# Side chains at the interface of a minibinder and a DUF1871 protein

The target is a DUF1871 family protein from Acidobacteriaceae. Its binding site combines helix surfaces with two loop regions: one carries a tryptophan among acidic residues, and the other lies in a methionine-rich stretch.

Target sequence: MDIRYPVMPKEESREVRRAIRKIFIEVWDPIGVMADPEWPRDEYDSYIGEVFELLVSNASTEELMDYLFEVVNERMGMSPPHGREDMKSTAEALKQLVVI

The binder is a helical miniprotein of 94 residues.

Starting sequence: SKEMEELFSKIEEALKSPEIRQKFLNAYEETKKENKGKGKTSEELALLFVKKGLNILIKEGKVKEEEAENMLNSPKRLYYLRKFFRLFKQAMKQ

Co-folded model of the target and the binder:
């Protein structure tokens, strides 16, 4: 293992993952179903892990936008109408999260 | 696929009908009510809703039973469930 990447404590990792989930629900929500509080909150949970790894590796806003757009386009079929630039606000919010 | 593109075009066209939109809204609410407290994931709930929606379209003569079966049995099923749900949400806005 590369010692230059410190291991994040388990509690801090869970806090970051919860913050990612909140951003996905409140900012991203490309399907639009999170506006219904009765719908399960796990809609986008399968993408949290990759975003967490991107943040830990200090990925740029552009790299985050690329990943989010890949998900929307390739896994959700939401392009069109979603374009890569529509991912910017979500990527910016993610970059504000405190990670090592 | 060309077959699925044609199917989704038919679904989108059908949802221009206010009567069909209301039946879809009813199916959405029924799906949530019937599964309340059962611990369903969003994917499981989406599948149940989409099955009801496809049945509505079959009964309205807008979609063939075979087309619905092909969608539900596709290795890309999850992708199609999400696209279906997006069309539903867009239709409920107007």
């Amino acid at each position: 293992m590369d010692i230059r990447y410190p291991v994040m404590p388990k509690e801090e990792s869970r806090e970051v993952r919860r913050a990612i989930r909140k951003i996905f629900i409140e900012v991203w929500d490309p399907i639009g179903v999170m506006a219904d509080p009765e719908w399960p909150r796990d809609e986008y949970d399968s993408y949290i892990g990759e975003v967490f790894e991107l943040l830990v590796s200090n990925a740029s806003t552009e790299e985050l936008m690329d990943y989010l757009f890949e998900v929307v386009n390739e896994r959700m079929g939401m392009s069109p109408p979603h374009g890569r630039e529509d991912m910017k606000s979500t990527a910016e919010a993610l970059k504000q999260l405190v990670v090592i | 696929s060309k077959e699925m593109e044609e199917l989704f075009s038919k679904i989108e066209e059908a949802l221009k009908s206010p009567e069909i939109r209301q039946k879809f809204l009813n199916a959405y609410e029924e799906t949530k009510k019937e599964n309340k407290g059962k611990g369903k994931t969003s994917e499981e709930l989406a599948l149940l809703f989409v099955k009801k929606g496809l049945n509505i379209l079959i009964k309205e003569g807008k979609v063939k039973e075979e087309e619905a079966e092909n969608m539900l049995n596709s290795p890309k099923r999850l992708y199609y469930l999400r696209k279906f749900f997006r069309l539903f949400k867009q239709a409920m806005k107007q």

All structures and binding effects described here are computational predictions, with no measurement behind them.

In the starting model, binder helices 2, 3 and 5 surround target W39, which touches binder Y28, K32, S42, L45, A46 and F85. Helix 5 also reaches target I31, Y47 and the stretch from R75 to M78. Each design below is made from, and compared with, the current lead, meaning the best-ranked sequence so far. At first this is the starting sequence.

## The helices around target W39

Y28M likely makes the binder far looser than the current lead. Binder Y28, on helix 2, rests against target W39 and hydrogen-bonds to target D36. Methionine is flexible and has neither the ring nor the hydroxyl. The variant yields no reliable model of the complex, however, so the loss cannot be assigned to either feature.

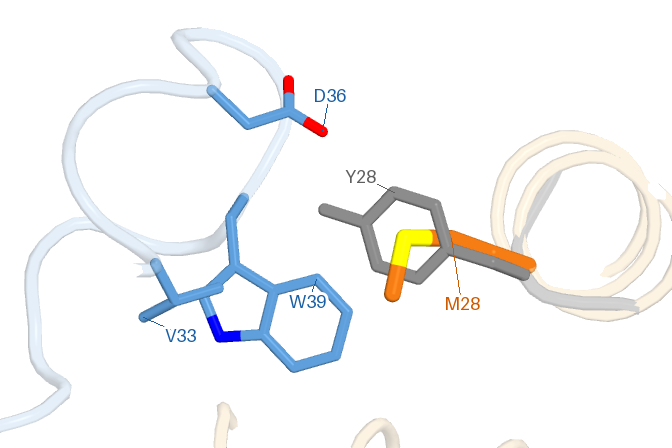
Y28M laid onto the earlier design's pose, with the old side chain in gray, the new one in orange and target V33, D36 and W39 in blue. The close-ups each come from a single predicted structure, whose polar contacts are dashed; the text counts only contacts that most of the models share.

L45F, Y79A and R86Y together give a worse predicted binder. In the lead, L45 on helix 3 lies against target W39 and P40. On helix 5, binder Y79 covers target R75, M76 and G77, and binder R86 meets target M78. The design adds aromatic bulk at two positions and strips it from a third. Its placement on the target is uncertain, and this comparison cannot separate the three effects.

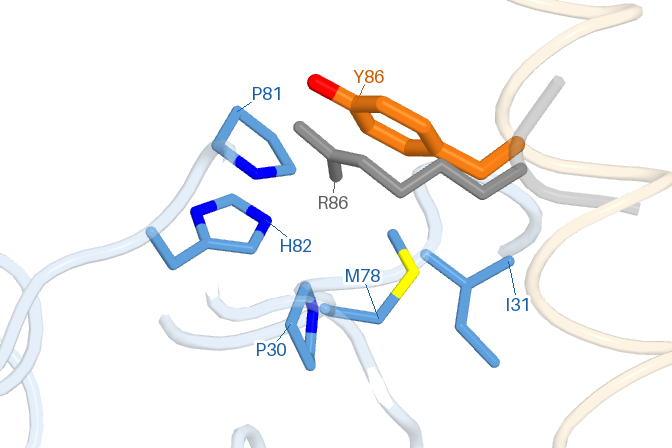
R86Y with target P30, I31, M78, P81 and H82.

With Y28Q, the binder's predicted hold on the target loosens greatly. Glutamine could in principle donate a hydrogen bond to target D36, as the tyrosine does, but no dependable pose emerges to show what it touches. Keeping a hydrogen-bonding group is evidently no guarantee of a good replacement.

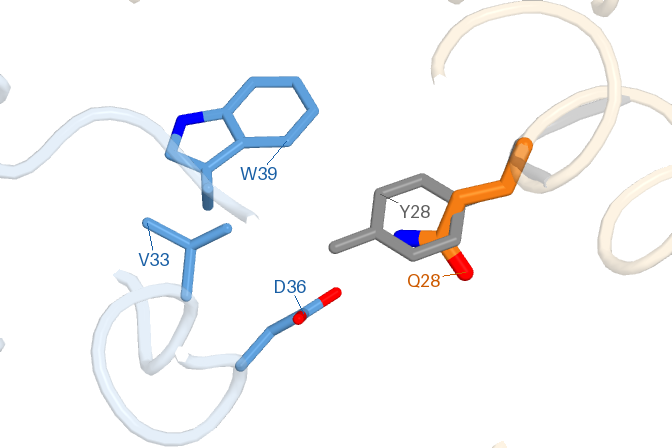
Y28Q laid onto the earlier design's pose, beside target V33, D36 and W39.

The binder bearing K32A is predicted to fall far short of the current lead. Binder K32, on helix 2, forms salt bridges with target D36 and E38 and leans on target W39. Lysine suits such a spot because its hydrocarbon stem can lie along a ring while its charged tip reaches carboxylates. Alanine has neither the reach nor the charge, a plausible cause of the loss, although the variant has no trustworthy pose to inspect.

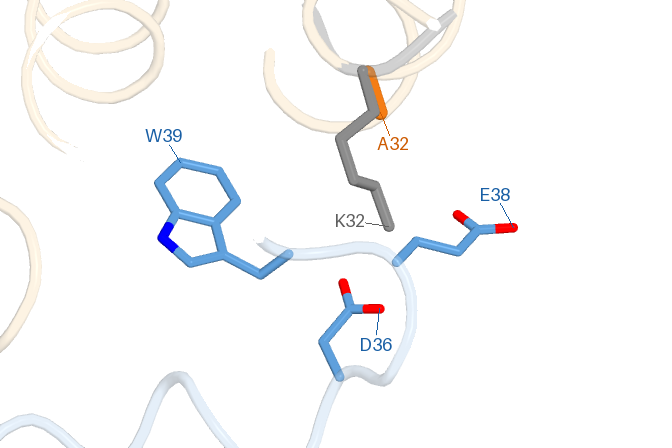
K32A laid onto the earlier design's pose, beside target D36, E38 and W39.

## Helix 5 against target I31 and the methionines

Variant K89V has much higher predicted affinity than the current lead. Binder K89, on helix 5, only grazes target I31 and G32, whereas valine settles against both. Binder R86 also gains contact with target I31. An isoleucine and a glycine offer no countercharge to lysine, so a compact nonpolar side chain is probably the better match. K89V is carried forward.

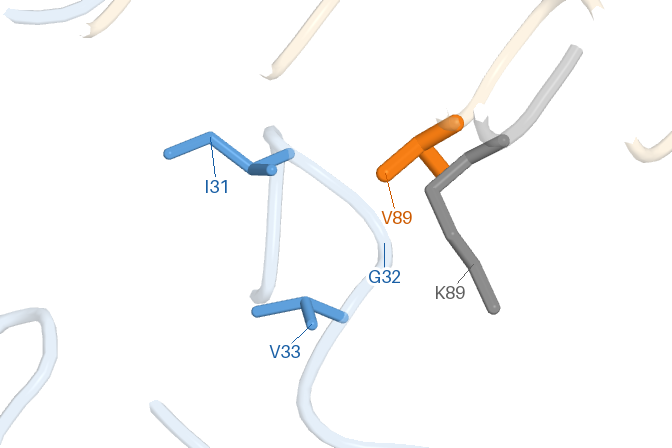
K89V with target I31, G32 and V33.

R82Q, K83R and R86Y together likely make a tighter binder than the current lead. All three lie on helix 5. In the model of the K89V lead, binder R82 simply rests on target M76. Glutamine fits against target I31, Y47 and M76, and hydrogen-bonds to the Y47 side chain and to both the side chain and backbone of target E43. Its amide can both donate and accept hydrogen bonds, which may suit this partly polar surface.

Binder K83 hydrogen-bonds to the backbone of target G77, while the arginine replacing it lies across target M76 and G77. At binder position 86, tyrosine gives up arginine's hydrogen bonds to target H82 and the P30 backbone, keeps contact with target I31 and M78, and packs against H82. Nearby, binder Y79 trades contact with target E74 and G77 for contact with target Y47 and a hydrogen bond to target R75. The gain belongs to the set, and all three substitutions join the lead.

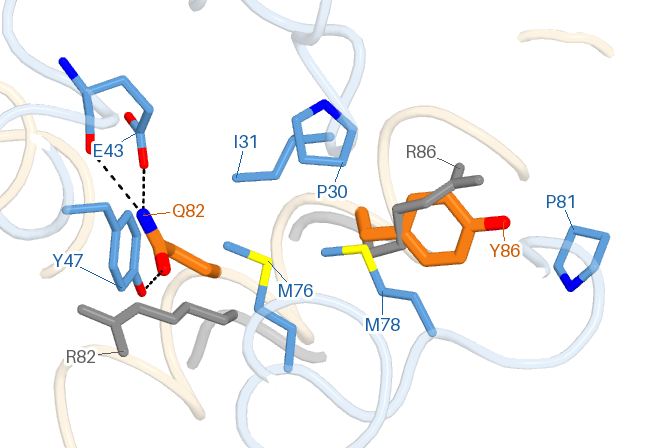
R82Q and R86Y with target P30, I31, E43, Y47, M76, M78 and P81.

## The acidic stretch from target D36 to E43

K32E, S42Q and R83A in combination give a far worse predicted binder, with no reliable pose. K32E puts a negative charge where lysine pairs with target D36 and E38. S42Q lengthens a small helix 3 residue that nestles among target W39, P40, D42 and E43. R83A removes the side chain covering target M76 and G77. Repulsion, crowding and lost packing could each contribute.

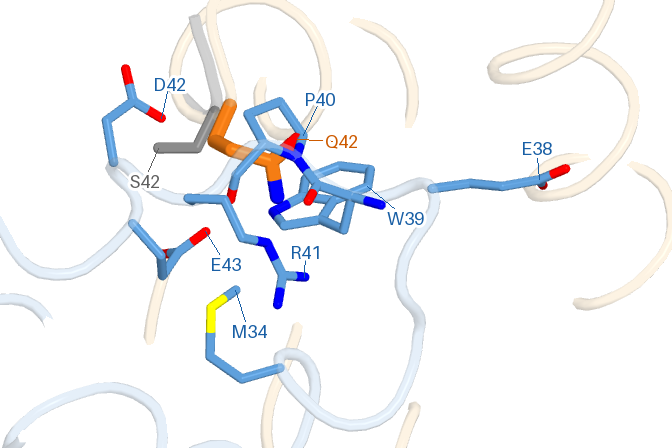
S42Q laid onto the earlier design's pose, with target residues including W39, P40, D42 and E43.

With S42H alone, the modelled hold loosens sharply. Binder S42 hydrogen-bonds to target D42 through both its backbone and its side chain. Histidine keeps these links and adds bonds to the backbone of target D42 and E43, but it no longer touches target W39. Helix 5 adjusts too: binder Q82 loses its bond to the target E43 backbone, and binder Y79 exchanges its target Y47 contact and R75 bond for M76 and G77. The ring may be too large for the space serine fills, and its extra hydrogen bonds do not compensate.

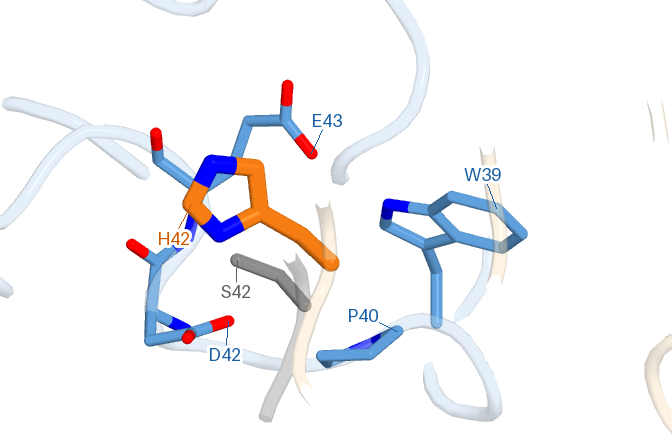
S42H with target W39, P40, D42 and E43.

## The flanks at target M76 and D36

The binder bearing R83M is predicted to underperform the current lead. Arginine lies across target M76 and G77, while methionine hardly reaches them. Binder A46 also loses contact with target W39, and binder Y79 again shifts toward target M76 and G77. Placing one methionine near another does not ensure that they pack together.

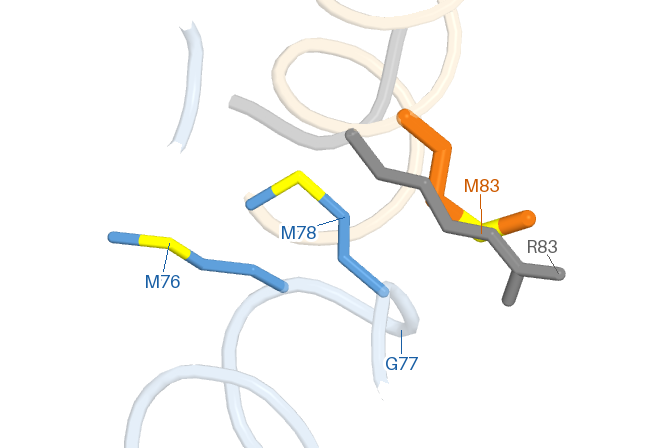
R83M with target M76, G77 and M78.

Variant R83I has lower computed affinity than the current lead. The shorter, branched isoleucine only brushes target M76 and G77. Binder Y79 makes the same shift, and binder Q82 loses its bond to the target E43 backbone. This position probably benefits from arginine's length and its flat, polar tip, which can lie against exposed backbone.

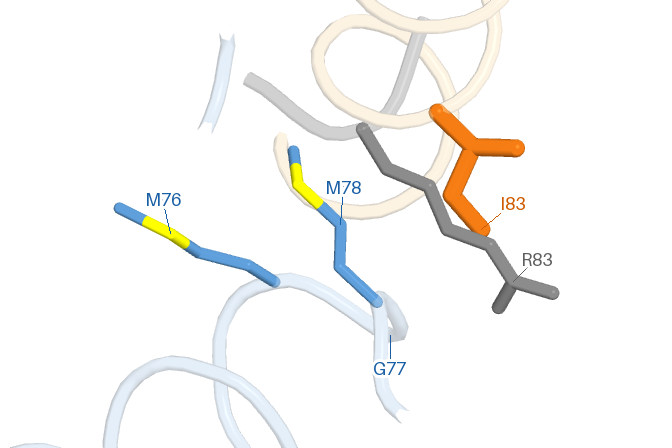
R83I with target M76, G77 and M78.

Y28L likely leaves the binder about as tight as the current lead, and it is not carried forward. Leucine loses the hydrogen bond to target D36 and makes only glancing contact with target W39, so the tyrosine's interactions appear dispensable in this lead. The contacts do not explain why methionine and glutamine fare so much worse. Those substitutions are made in the starting sequence, so the difference could lie in the side chain or in the altered helix 5.

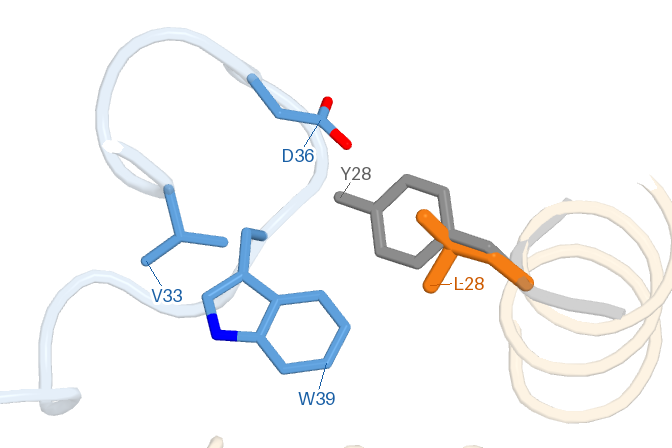
Y28L with target V33, D36 and W39.

N55E, Q82R and R83K together give a worse predicted binder. Binder position 55, on helix 3, has no lasting contact with the target as either residue. The other two substitutions restore starting residues. Binder R82 still touches target M76 and bonds to target Y47, but lacks glutamine's contact with target I31 and its bonds to target E43. Binder K83 bonds to the target G77 backbone in place of arginine's broader packing. This suggests that the Q82 and R83 pair is useful, though an effect of N55E cannot be excluded.

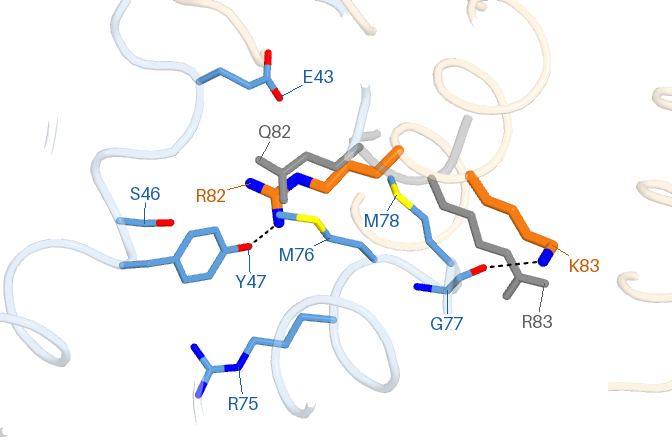
Q82R and R83K with target residues including E43, Y47, M76 and G77.

## Helix 3 against target W39 and P40

With L45F, the predicted hold on the target becomes much looser. Phenylalanine touches target W39 and P40 just as leucine does, but binder K32, S42 and A46 all lose contact with W39. The larger ring seems to keep its own contacts at its neighbors' expense, which is why a substitution should be judged across the whole interface.

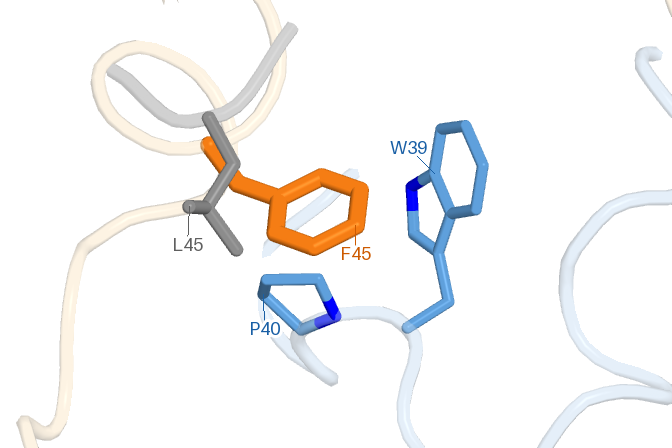
L45F with target W39 and P40.

The binder bearing A46I is expected to perform far below the current lead. Both alanine and isoleucine touch target W39. Binder V89 gains contact with target I31, but binder S42 stops packing against target D42, and binder Y79 loses its target Y47 contact and R75 bond. Added bulk beside the tryptophan probably disturbs how the binder seats.

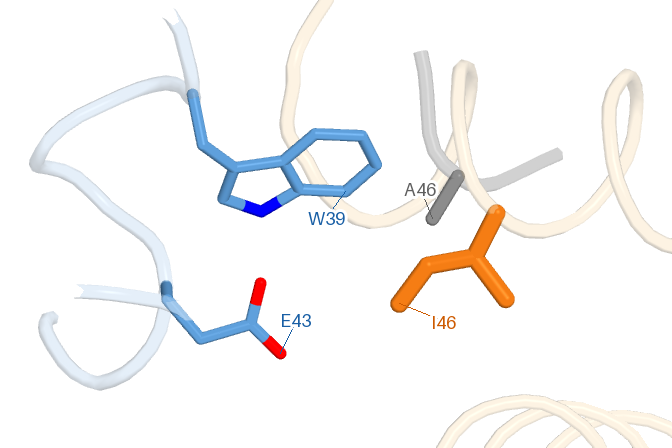
A46I with target W39 and E43.

## The rim of the site

Variant Y86R has lower predicted affinity than the current lead. The restored arginine touches target I31 and M78 but lacks tyrosine's contact with target H82, and binder Y79 loses its target Y47 contact and R75 bond. This single reversal isolates one member of the earlier helix 5 trio and indicates that Y86 contributes in its own right, probably because a broad ring covers this largely nonpolar patch well.

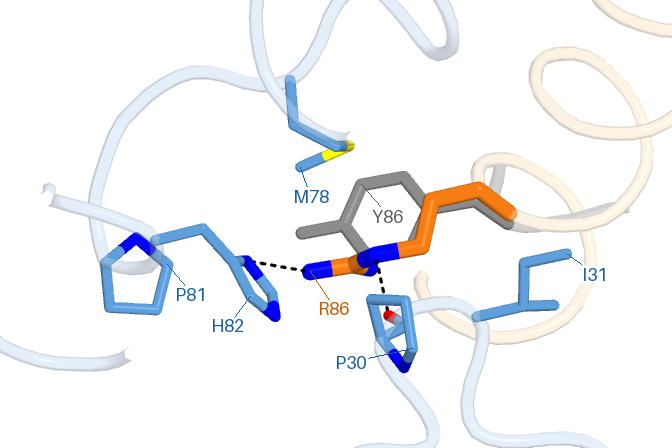
Y86R with target P30, I31, M78, P81 and H82.

T41Y, S42L and L45K together likely make a far looser binder. In the lead, T41, in the loop before helix 3, skims target P40 and D42, while binder S42 and L45 sit against target W39 and P40. None of the replacements keeps a consistent target contact. The binder shifts its pose, and its K32 and A46 also leave target W39. Extra bulk and a charge at a nonpolar contact are plausible causes, but their shares are unknown.

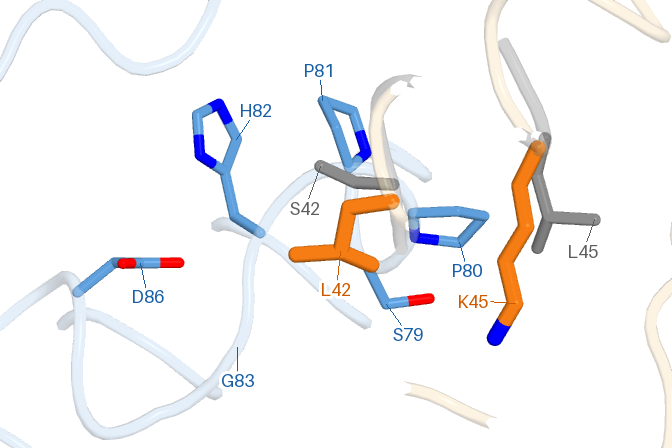
S42L and L45K, with the old binder laid onto the new pose, near target S79, P80, P81, H82, G83 and D86.

K93L gives a worse predicted binder. Near the end of helix 5, lysine has no persistent target contact, and leucine merely brushes target G32. Binder V89 gains contact with target I31, while binder S42 loses its packing against target D42 and binder Y79 its target Y47 contact and R75 bond. Leucine appears to find little surface to bury, though the local contacts do not clearly explain the decline.

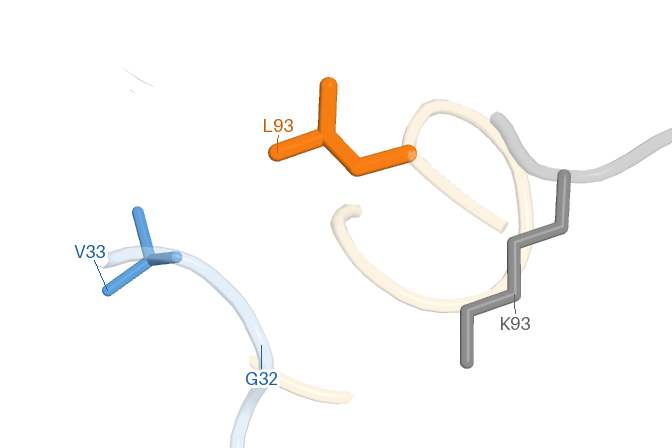
K93L, with the old binder laid onto the new pose, near target G32 and V33.

## The middle of helix 5

With R83H, the computed hold on the target loosens. Histidine touches target M76 and hydrogen-bonds to its backbone, but gives up arginine's contact with target G77. Binder Y79 also loses its bond to target R75. As with methionine and isoleucine, a shorter side chain seems to cover this stretch less well.

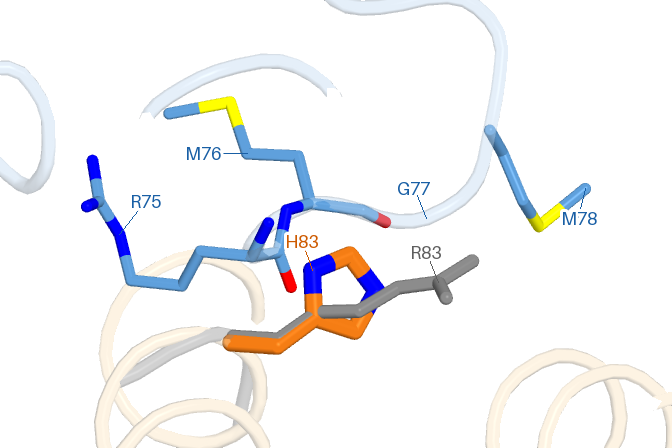
R83H with target R75, M76, G77 and M78.

The binder bearing F85M is predicted to outperform the current lead. Phenylalanine touches target I31, V33 and W39, and methionine keeps only W39. Around it, binder Y86 gains contact with target P81 and binder V89 with target V33, while binder K32 stops leaning on W39. A slimmer, flexible side chain may let neighboring parts of helix 5 settle closer to the target. F85M is carried forward.

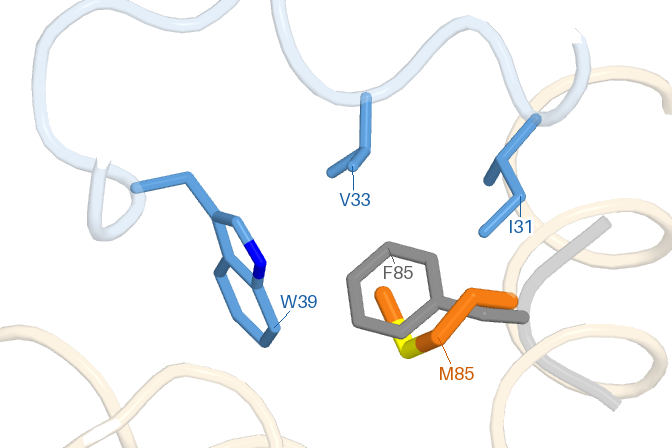
F85M with target I31, V33 and W39.

## The whole interface

The best design of the series carries R82Q, K83R, F85M, R86Y and K89V, all on helix 5. It is predicted to bind far better than the starting sequence, and its interface is modelled with confidence.

Final sequence: SKEMEELFSKIEEALKSPEIRQKFLNAYEETKKENKGKGKTSEELALLFVKKGLNILIKEGKVKEEEAENMLNSPKRLYYLQRFMYLFVQAMKQ

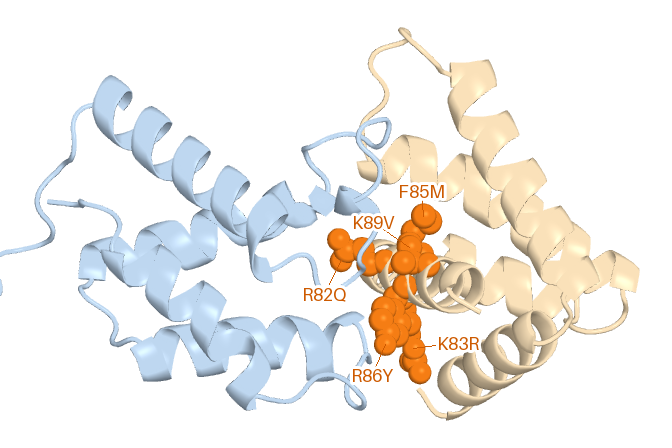
The final complex, with the target in pale blue, the binder in pale orange and the side chains that differ from the start as orange spheres.

The predictions favor a close, uncrowded fit around target W39. On the binder, that means a small hydrogen-bonding serine at 42, leucine at 45, alanine at 46, and methionine in preference to phenylalanine at 85. They also favor a positive charge at binder position 32, paired with target D36 and E38. Binder position 28 is less clear: tyrosine serves throughout, leucine is tolerated in a later lead, and methionine and glutamine fare poorly in the starting sequence.

Along binder helix 5, the models prefer a compact nonpolar valine at 89 against target G32 and V33, an aromatic tyrosine at 86 over target I31, M78, P81 and H82, and a long arginine at 83 across target M76 and G77. Binder Q82 bonds to target E43 and Y47, and binder Y79 rests on target Y47 and R75, although neither position is varied alone.

The changes to avoid, according to these predictions, are added bulk at binder positions 42, 45 and 46, loss of the positive charge at 32, shorter side chains at 83, a return to charged residues at 86 or 89, and leucine at 93, where it scarcely reaches the target.